# Tuning a nanobody against the FAD assembly factor SdhE

The nanobody in this study covered a largely helical face of SdhE, an FAD assembly factor from Alphaproteobacteria, along with a neighbouring loop. That surface mixed nonpolar side chains, charged groups and exposed backbone.

Target sequence: MTDDLEAARKRLSYRAHHRGTKEMDLILGPFADLFLPGYDATKLARFEAVLDQSDADLLSWVTGQSPLGQGADIELLGEVVAFAHKGLAK

Starting nanobody: EVQLVESGGGLVQPGGSLRLSCTASGMIRLIIEMGWYRQAPGNQRELAATITGESITDYADSVKGRFTISRDKNTVYLQMNSLKPEDTAVYYCHLLVITENLWVRDYWGQGTQVTVSS

Predicted starting complex, target first:
């Protein structure tokens, strides 16, 4: 149960900015900066599940090099994909 | 398995208006984003307007206030008002989807010529 929404936002923003790969830091960090302030507890939990995926999997999905995994959050990953494609396409 | 059908281009005088449309069909699980990019001769293709999901819009600075993007189900529209000669370009519909097989894919239309001529 989420007891402190702002603390969760800060924790997940930190995780999004500190992935350990340049490509995913440049996608998830700015994504989090833009969108997490508007997320409720349910959507923060969904975003945490996205952050729990490996960077290799996320990048492969976002770039269309593999299909989304079983049980993936299609709608939230779609939002991440939209953000990533604008940054990559410029 | 995914098709885009574009319409609405043409020749118009400066200050005129045009409305582009683009309809997506086929094996689509989720439309992530639809939009319009444009390319003038000798230039790179550039974003004109996009709509992410149902309502999140993004516009090139050069068209803000003059162009309006909207979406109704699988069809995206670009209302182009106060057209200027520098808006002359081929406009390409762009579709970003998750397919029924759960792949991220993007698709481009054939392009629609817009000419604004004094």
């Amino acid at each position: 149960m989420t007891d402190d929404l702002e603390a969760a936002r800060k924790r997940l923003s930190y995780r999004a900015h500190h992935r350990g790969t340049k490509e995913m830091d440049l996608i998830l960090g700015p994504f989090a900066d833009l969108f997490l302030p508007g997320y409720d507890a349910t959507k923060l939990a969904r975003f945490e599940a996205v952050l729990d995926q490996s960077d290799a999997d996320l990048l492969s999905w976002v770039t269309g090099q593999s299909p989304l995994g079983q049980g993936a959050d299609i709608e939230l990953l779609g939002e991440v994909v939209a953000f990533a494609h604008k940054g990559l396409a410029k | 398995e995914v098709q885009l059908v574009e319409s609405g281009g043409g020749l118009v005088q400066p200050g005129g208006s045009l409305r582009l449309s683009c309809t997506a069909s086929g094996m689509i699980r989720l439309i992530i984003e639809m939009g319009w990019y444009r390319q003038a001769p000798g230039n790179q293709r550039e974003l004109a307007a996009t709509i992410t999901g149902e309502s999140i819009t993004d516009y090139a600075d050069s068209v803000k206030g003059r162009f309006t993007i909207s979406r109704d189900k699988n069809t995206v529209y670009l209302q182009m008002n106060s057209l200027k000669p520098e808006d002359t370009a081929v406009y390409y519909c762009h579709l970003l989807v998750i397919t029924e097989n759960l792949w991220v894919r993007d698709y481009w239309g054939q392009g629609t010529q817009v000419t604004v001529s004094s």

Residues are numbered sequentially along each chain, not by an antibody scheme. All structures and binding effects described here were computed, and none was measured.

In the starting model, the binder's CDR1 lay along the target helix carrying Ile74, Gly78, Val81 and Ala82. Binder Glu33 and Asp58 formed salt bridges with target Lys86, and binder Thr50 hydrogen-bonded to it. CDR3 reached from the same helix to the target loop spanning Gly64 to Leu68. Each mutant was built on the running best and compared with it.

## Mutant 1

With G53N, T57I and W103Y, the nanobody was predicted to bind better. Binder positions 53 and 57, in CDR2, made no steady contact before or after. In CDR3, Trp103 had covered target Gly64 through Pro67, whereas the smaller Tyr103 concentrated on Ser66 and Pro67. Aromatic rings generally sit well against proline.

Elsewhere, binder Leu30 reached target Glu75, binder Glu54 settled against target Glu79 despite their like charges, and binder Leu102 left target Ile74. No single edit could be credited, and all three were carried forward.

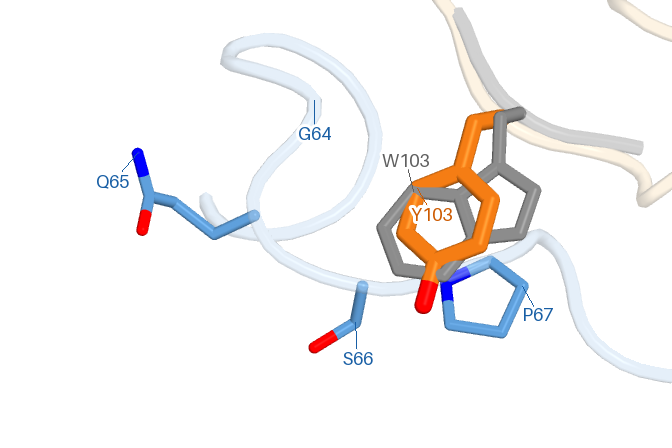
W103Y beside target Gly64, Gln65, Ser66 and Pro67, with the old side chain gray, the new one orange and target residues blue. In every panel, a dashed line is a polar contact in that particular model; a bond that most other predictions lack is treated as absent in the text.

## Mutant 2

D58R, L96E and I98L together were predicted to bind far worse. Binder Asp58 had rested against target Lys86, and arginine put a positive charge beside that lysine. Leu96 in CDR3 had covered target Val81, Ala82 and His85, but glutamate only grazed Ala82 and Lys86. Binder Leu98 kept isoleucine's contact with target Ile74.

The binder shifted, and its Thr50 lost the hydrogen bond to Lys86. Charge repulsion and lost nonpolar contact were both plausible causes, and the edits were dropped.

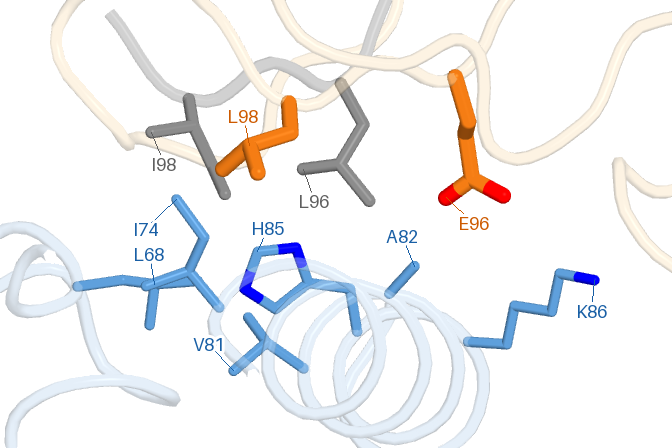
L96E and I98L with target Leu68, Ile74, Val81, Ala82, His85 and Lys86.

## Mutant 3

The combination of D58G, L102A and V104I was also predicted to bind far worse. Glycine at binder position 58 gave up the contact with target Lys86. In CDR3, Ala102 preserved the backbone hydrogen bond to target Leu68, and Ile104 touched Leu68 as well as Val81.

However, binder Leu30 lost target Ile74, and binder Ile32 lost target Val81 and Ala82. Loosening CDR1 and removing the acid near Lys86 may have outweighed the added contact.

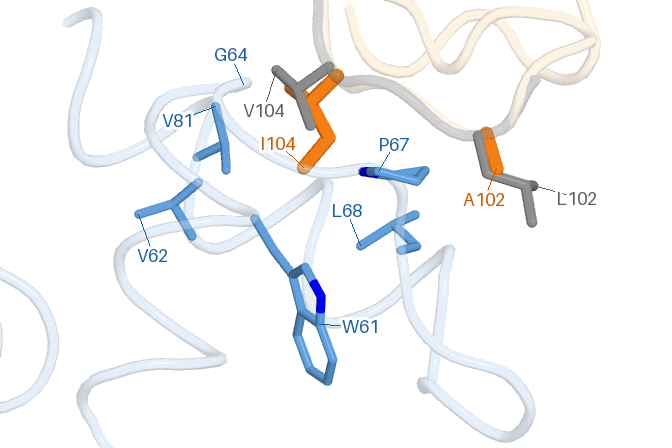
V104I and L102A near target Trp61, Val62, Pro67, Leu68 and Val81.

## Mutant 4

D58N with L102I gave a nanobody predicted to bind far worse. Binder Asn58 still touched target Lys86 but lacked a negative charge, and binder Thr50 lost its hydrogen bond to the lysine. Binder Ile102 kept the backbone bond to target Leu68 and added packing there.

Asparagine is close to aspartate in shape, so the charge may have mattered, although a branched isoleucine could also have strained CDR3.

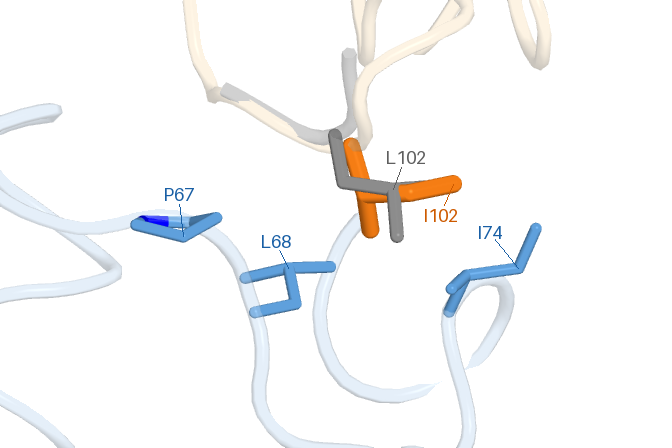
L102I beside target Pro67, Leu68 and Ile74.

## Mutant 5

A mutant carrying L30V, T52G and I56N was predicted to bind worse. In CDR1, the shorter Val30 held target Ile74 but no longer reached Glu75. In CDR2, Gly52 lost threonine's faint contact with target Ala82, and polar Asn56 lost isoleucine's packing against target Phe35. Binder Glu54 also left target Glu79. Each edit trimmed the interface, and the losses probably added up.

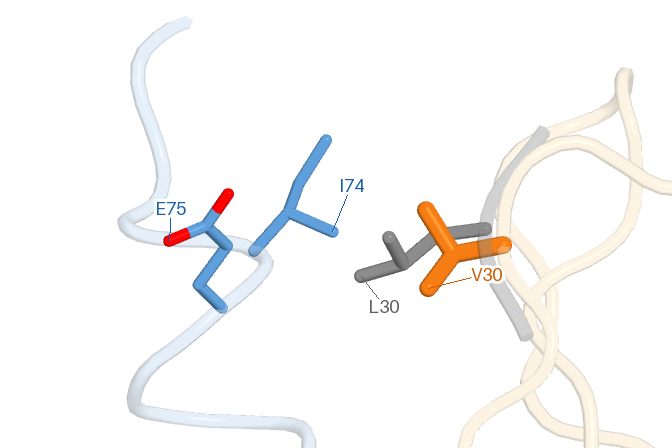
L30V next to target Ile74 and Glu75.

## Mutant 6

I56L, L102Q and Y103H were predicted to make binding far worse. Yet binder Leu56 still met target Phe35, and binder His103 still met target Ser66 and Pro67. Binder Gln102 retained the backbone bond to target Leu68 and added a side-chain hydrogen bond to that residue's backbone.

The contacts did not explain the result. A new hydrogen bond need not help, since polar groups must shed water to form it.

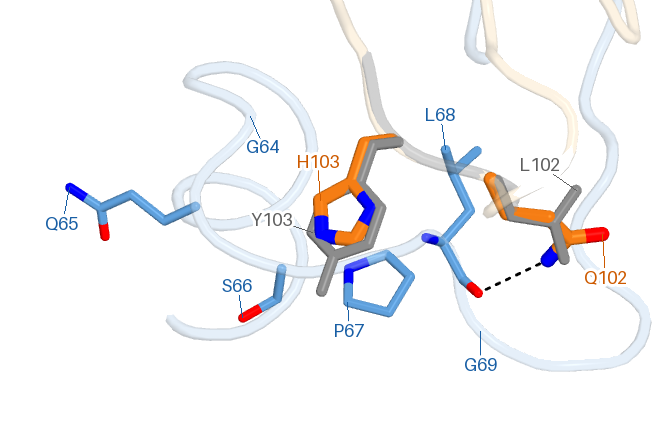
L102Q and Y103H along the target loop from Gly64 to Gly69.

## Mutant 7

The nanobody with I32V, T52N and N101L was predicted to bind worse. Binder Ile32 had fitted against target Gly78, Val81 and Ala82, where small side chains leave room on the helix. Valine, one carbon shorter, lost Val81. Binder Asn52 made no steady contact, and Leu101 in CDR3 only brushed target Pro67, as asparagine had. The poorer fit at position 32 was the most visible candidate for the decline.

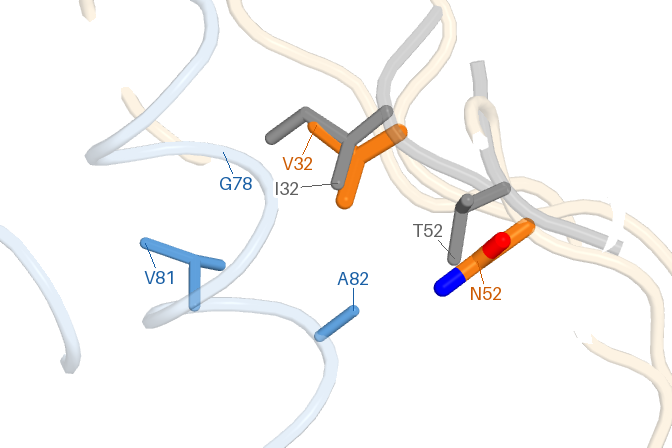
I32V and T52N with target Gly78, Val81 and Ala82.

## Mutant 8

After E33Y, L96G and Y103D, the nanobody was predicted to bind far worse. It could not be placed reliably on the target, so its new contacts were unknown.

The edits removed binder Glu33, which had paired with target Lys86, Leu96, which had covered target Val81, Ala82 and His85, and the ring that had lain against target Pro67. Disturbing these regions together probably left too little to hold the binder in place.

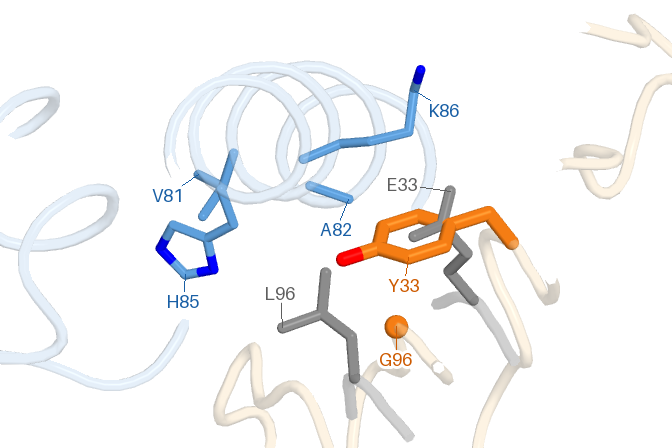
E33Y and L96G with target Val81, Ala82, His85 and Lys86.

## Mutant 9

L30Y paired with E54Q was predicted to bind better. Binder Tyr30 lay against target Ile74 and Glu75, as leucine had. Binder Glu54 had sat near the like charges of target Glu75 and Glu79. Neutral Gln54 kept the packing against Glu79 and hydrogen-bonded to it through its own backbone, while binder Thr52 also came to rest on Glu79.

Relief of repulsion was a reasonable explanation, though neither edit was tested alone. Both entered the running best.

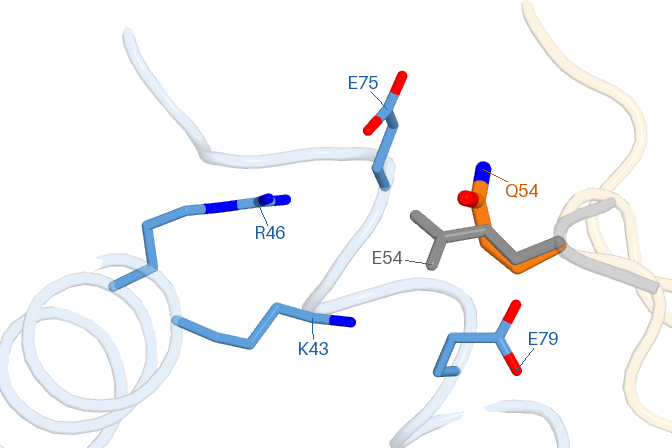
E54Q among target Lys43, Arg46, Glu75 and Glu79.

## Mutant 10

With Y30L, D58S and Y103F, binding was predicted to be worse. Binder Leu30 touched target Ile74 but not Glu75. Binder Ser58 still met target Lys86, now without a complementary charge, and binder Phe103 kept tyrosine's contacts with target Ser66 and Pro67.

The hydrogen bonds from binder Thr52 and Gln54 to target Glu79 disappeared, suggesting that CDR2 sat less snugly.

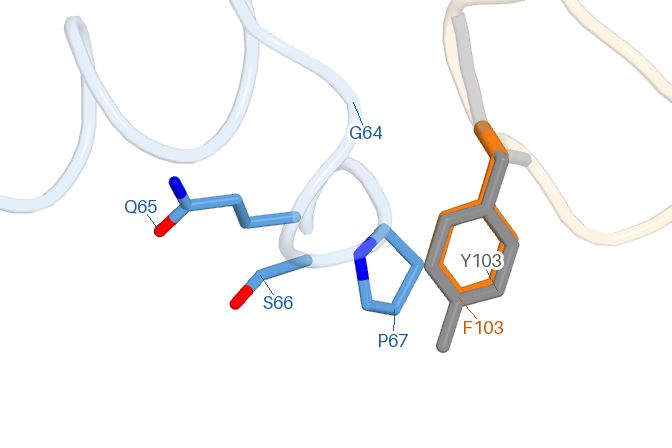
Y103F beside target Gly64, Gln65, Ser66 and Pro67.

## Mutant 11

Y30L, Q54E and Y103F left predicted binding about the same. Binder Leu30 and Phe103 kept their predecessors' contacts, though binder Asp106 left target His85. Binder Glu54 retained the backbone bond to target Glu79 and formed a salt bridge with target Lys43, perhaps offsetting the renewed repulsion from Glu79.

This mutant shared two edits with mutant 10 but kept Asp58, pointing tentatively to D58S as the liability there. It also showed that Tyr30 and Gln54 were not indispensable. The running best stayed unchanged.

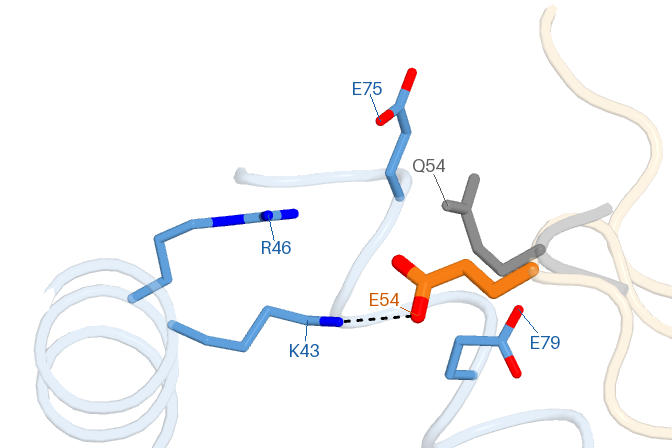
Q54E among target Lys43, Arg46, Glu75 and Glu79.

## Mutant 12

The set Y30L, T52L and L102F was predicted to bind far worse. Binder Leu30 retained target Ile74 and Glu75. Leu52, lacking threonine's hydroxyl, traded the hydrogen bond to target Glu79 for contact with Ala82. Binder Phe102 kept the backbone bond to target Leu68.

Binder Ile32 lost Val81 and Ala82, possibly crowded out by Leu52, and binder Gln54 lost its bond to Glu79. New links from binder Asn53 to Glu79 and from binder Asp58 to target Lys86 apparently did not compensate.

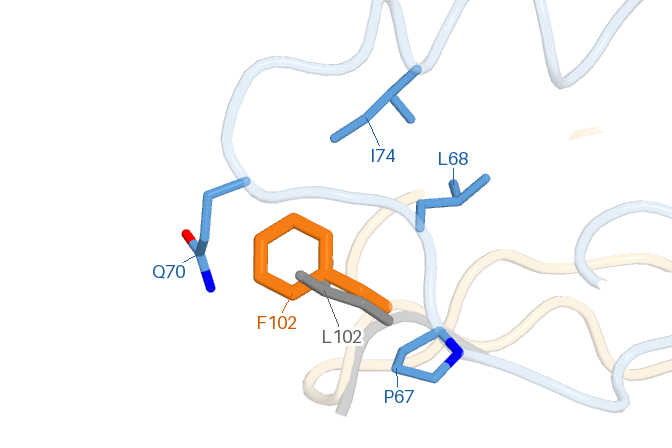
L102F near target Pro67, Leu68, Gln70 and Ile74.

## Mutant 13

I56V, L96F and Y103L produced a mutant predicted to bind worse. The shortened binder Val56 only skimmed target Phe35. Binder Phe96 held target Val81 and His85 but lost Ala82, while binder Leu103 stayed on target Ser66 and Pro67.

Binder Asp58 gained a salt bridge with target Lys90, and binder Asp106 left His85. All three edits were hydrophobic, which suggested that shape mattered too.

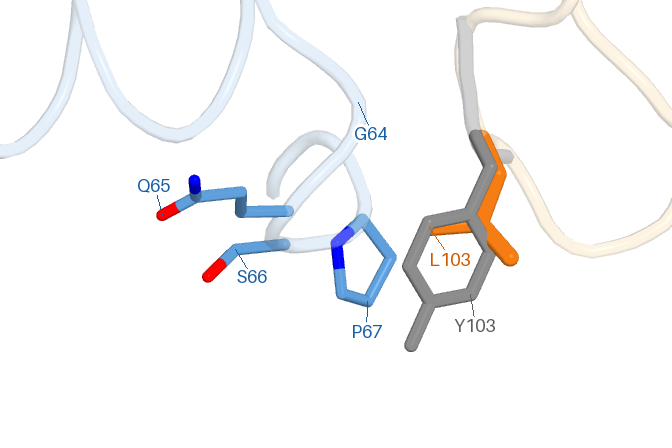
Y103L beside target Gly64, Gln65, Ser66 and Pro67.

## Mutant 14

For Q54R, Y103V and D106T, the prediction was worse binding. Binder Arg54 formed salt bridges with target Glu75 and Glu79, but it approached the positive target Lys43 and lacked the earlier backbone bond. With both charges nearby, either an acid or a base at this position met some repulsion.

In CDR3, Val103 touched target Gly64 and Pro67 but lost Ser66, and Thr106 kept only a faint contact with target His85. Any of these losses could have contributed.

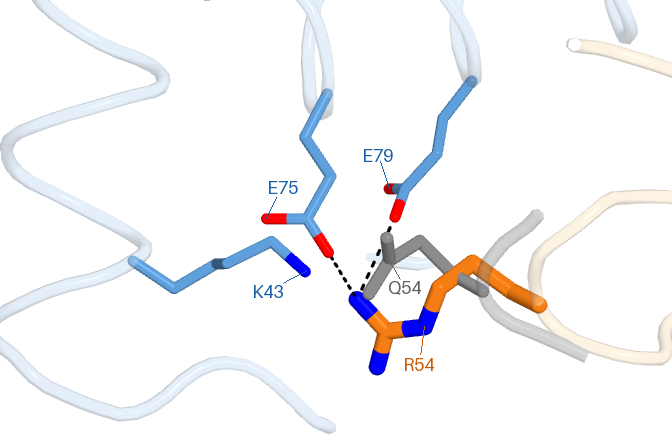
Q54R among target Lys43, Glu75 and Glu79.

## Mutant 15

The CDR3 edits V97Y, I98F and D106E were predicted to make the nanobody bind better. Binder position 97 made no steady contact either way. Binder Ile98 had touched only target Ile74, whereas Phe98 spanned Leu68, Ile74 and Gly78. Its broad ring plausibly filled the nonpolar space between loop and helix.

Binder Glu106, longer than aspartate, turned simple contact with target His85 into a hydrogen bond, and binder Leu102 gained packing against Leu68. The three edits were carried forward, with their individual shares unresolved.

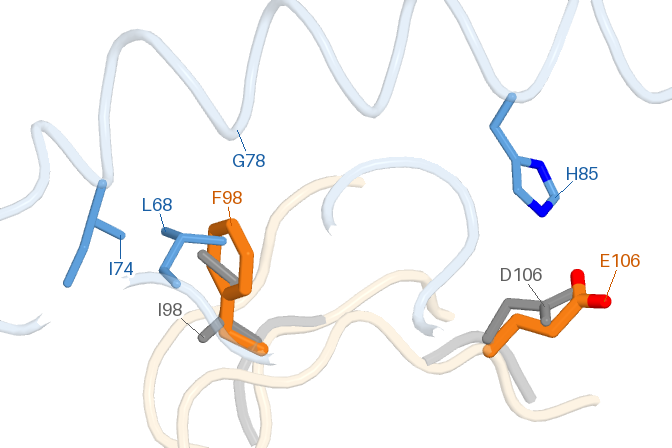
I98F and D106E with target Leu68, Ile74, Gly78 and His85.

## Mutant 16

Y30R, S55G and F98I in combination were predicted to bind worse. Binder Arg30 kept target Ile74 and formed a salt bridge with target Glu75, to which binder Asn53 and Gln54 also hydrogen-bonded. Position 55 in CDR2 had no steady contact before or after.

Binder Ile98, however, lost target Leu68 and Gly78. This was consistent with the ring being worth more than the added polar contacts, although the reversal was not tested alone.

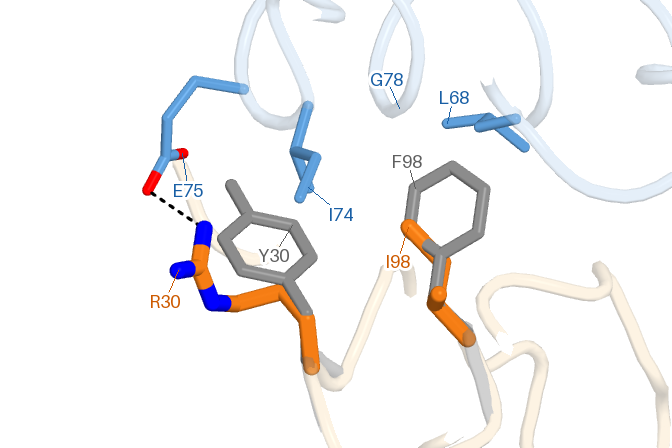
F98I and Y30R with target Leu68, Ile74, Glu75 and Gly78.

## The resulting design

The best design overall was mutant 15, carrying L30Y, G53N, E54Q, T57I, V97Y, I98F, W103Y and D106E. It was predicted to bind far better than the starting nanobody, with a confidently modelled interface.

Final nanobody: EVQLVESGGGLVQPGGSLRLSCTASGMIRYIIEMGWYRQAPGNQRELAATITNQSIIDYADSVKGRFTISRDKNTVYLQMNSLKPEDTAVYYCHLLYFTENLYVREYWGQGTQVTVSS

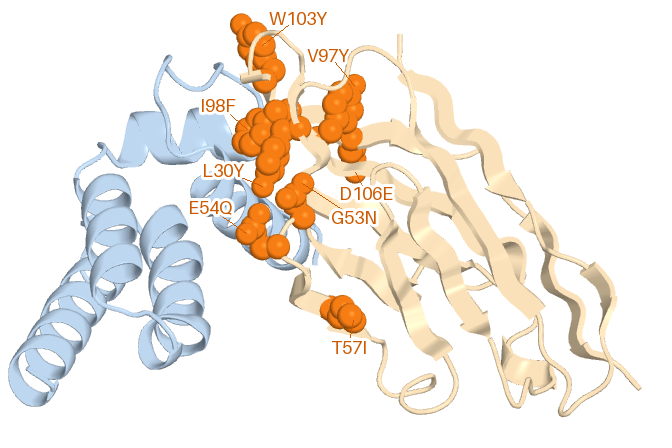
The whole final complex, with the target pale blue, the binder pale orange and side chains that differ from the start as orange spheres.

## What SdhE wants from a binder

Because edits came in groups, these preferences are inferences. The predictions favored close nonpolar coverage of the target's Leu68, Ile74, Gly78, Val81 and Ala82, supplied by binder Ile32, Leu96, Phe98 and Val104. Tyrosine or leucine at binder position 30 suited target Ile74, and binder Ile56 suited target Phe35.

Around target Lys86, they favored acidic Glu33 and Asp58 on the binder, together with the Thr50 hydroxyl. Binder Thr52 and Gln54 served target Glu79, though glutamate at 54 appeared tolerable, and binder Glu106 reached target His85.

Along the target loop, the predictions favored binder Tyr103, or perhaps phenylalanine, against Pro67, with hydrogen bonds from binder Leu102 and Arg105 to the backbone of Leu68 and Gly64. Every mutant that replaced Leu102 was predicted to bind far worse, even though its backbone bond survived.

The predictions argued against removing the charge at binder position 58, shortening the side chains at 32 or 56, replacing Thr52 or Leu96, and giving up nonpolar fit for extra salt bridges.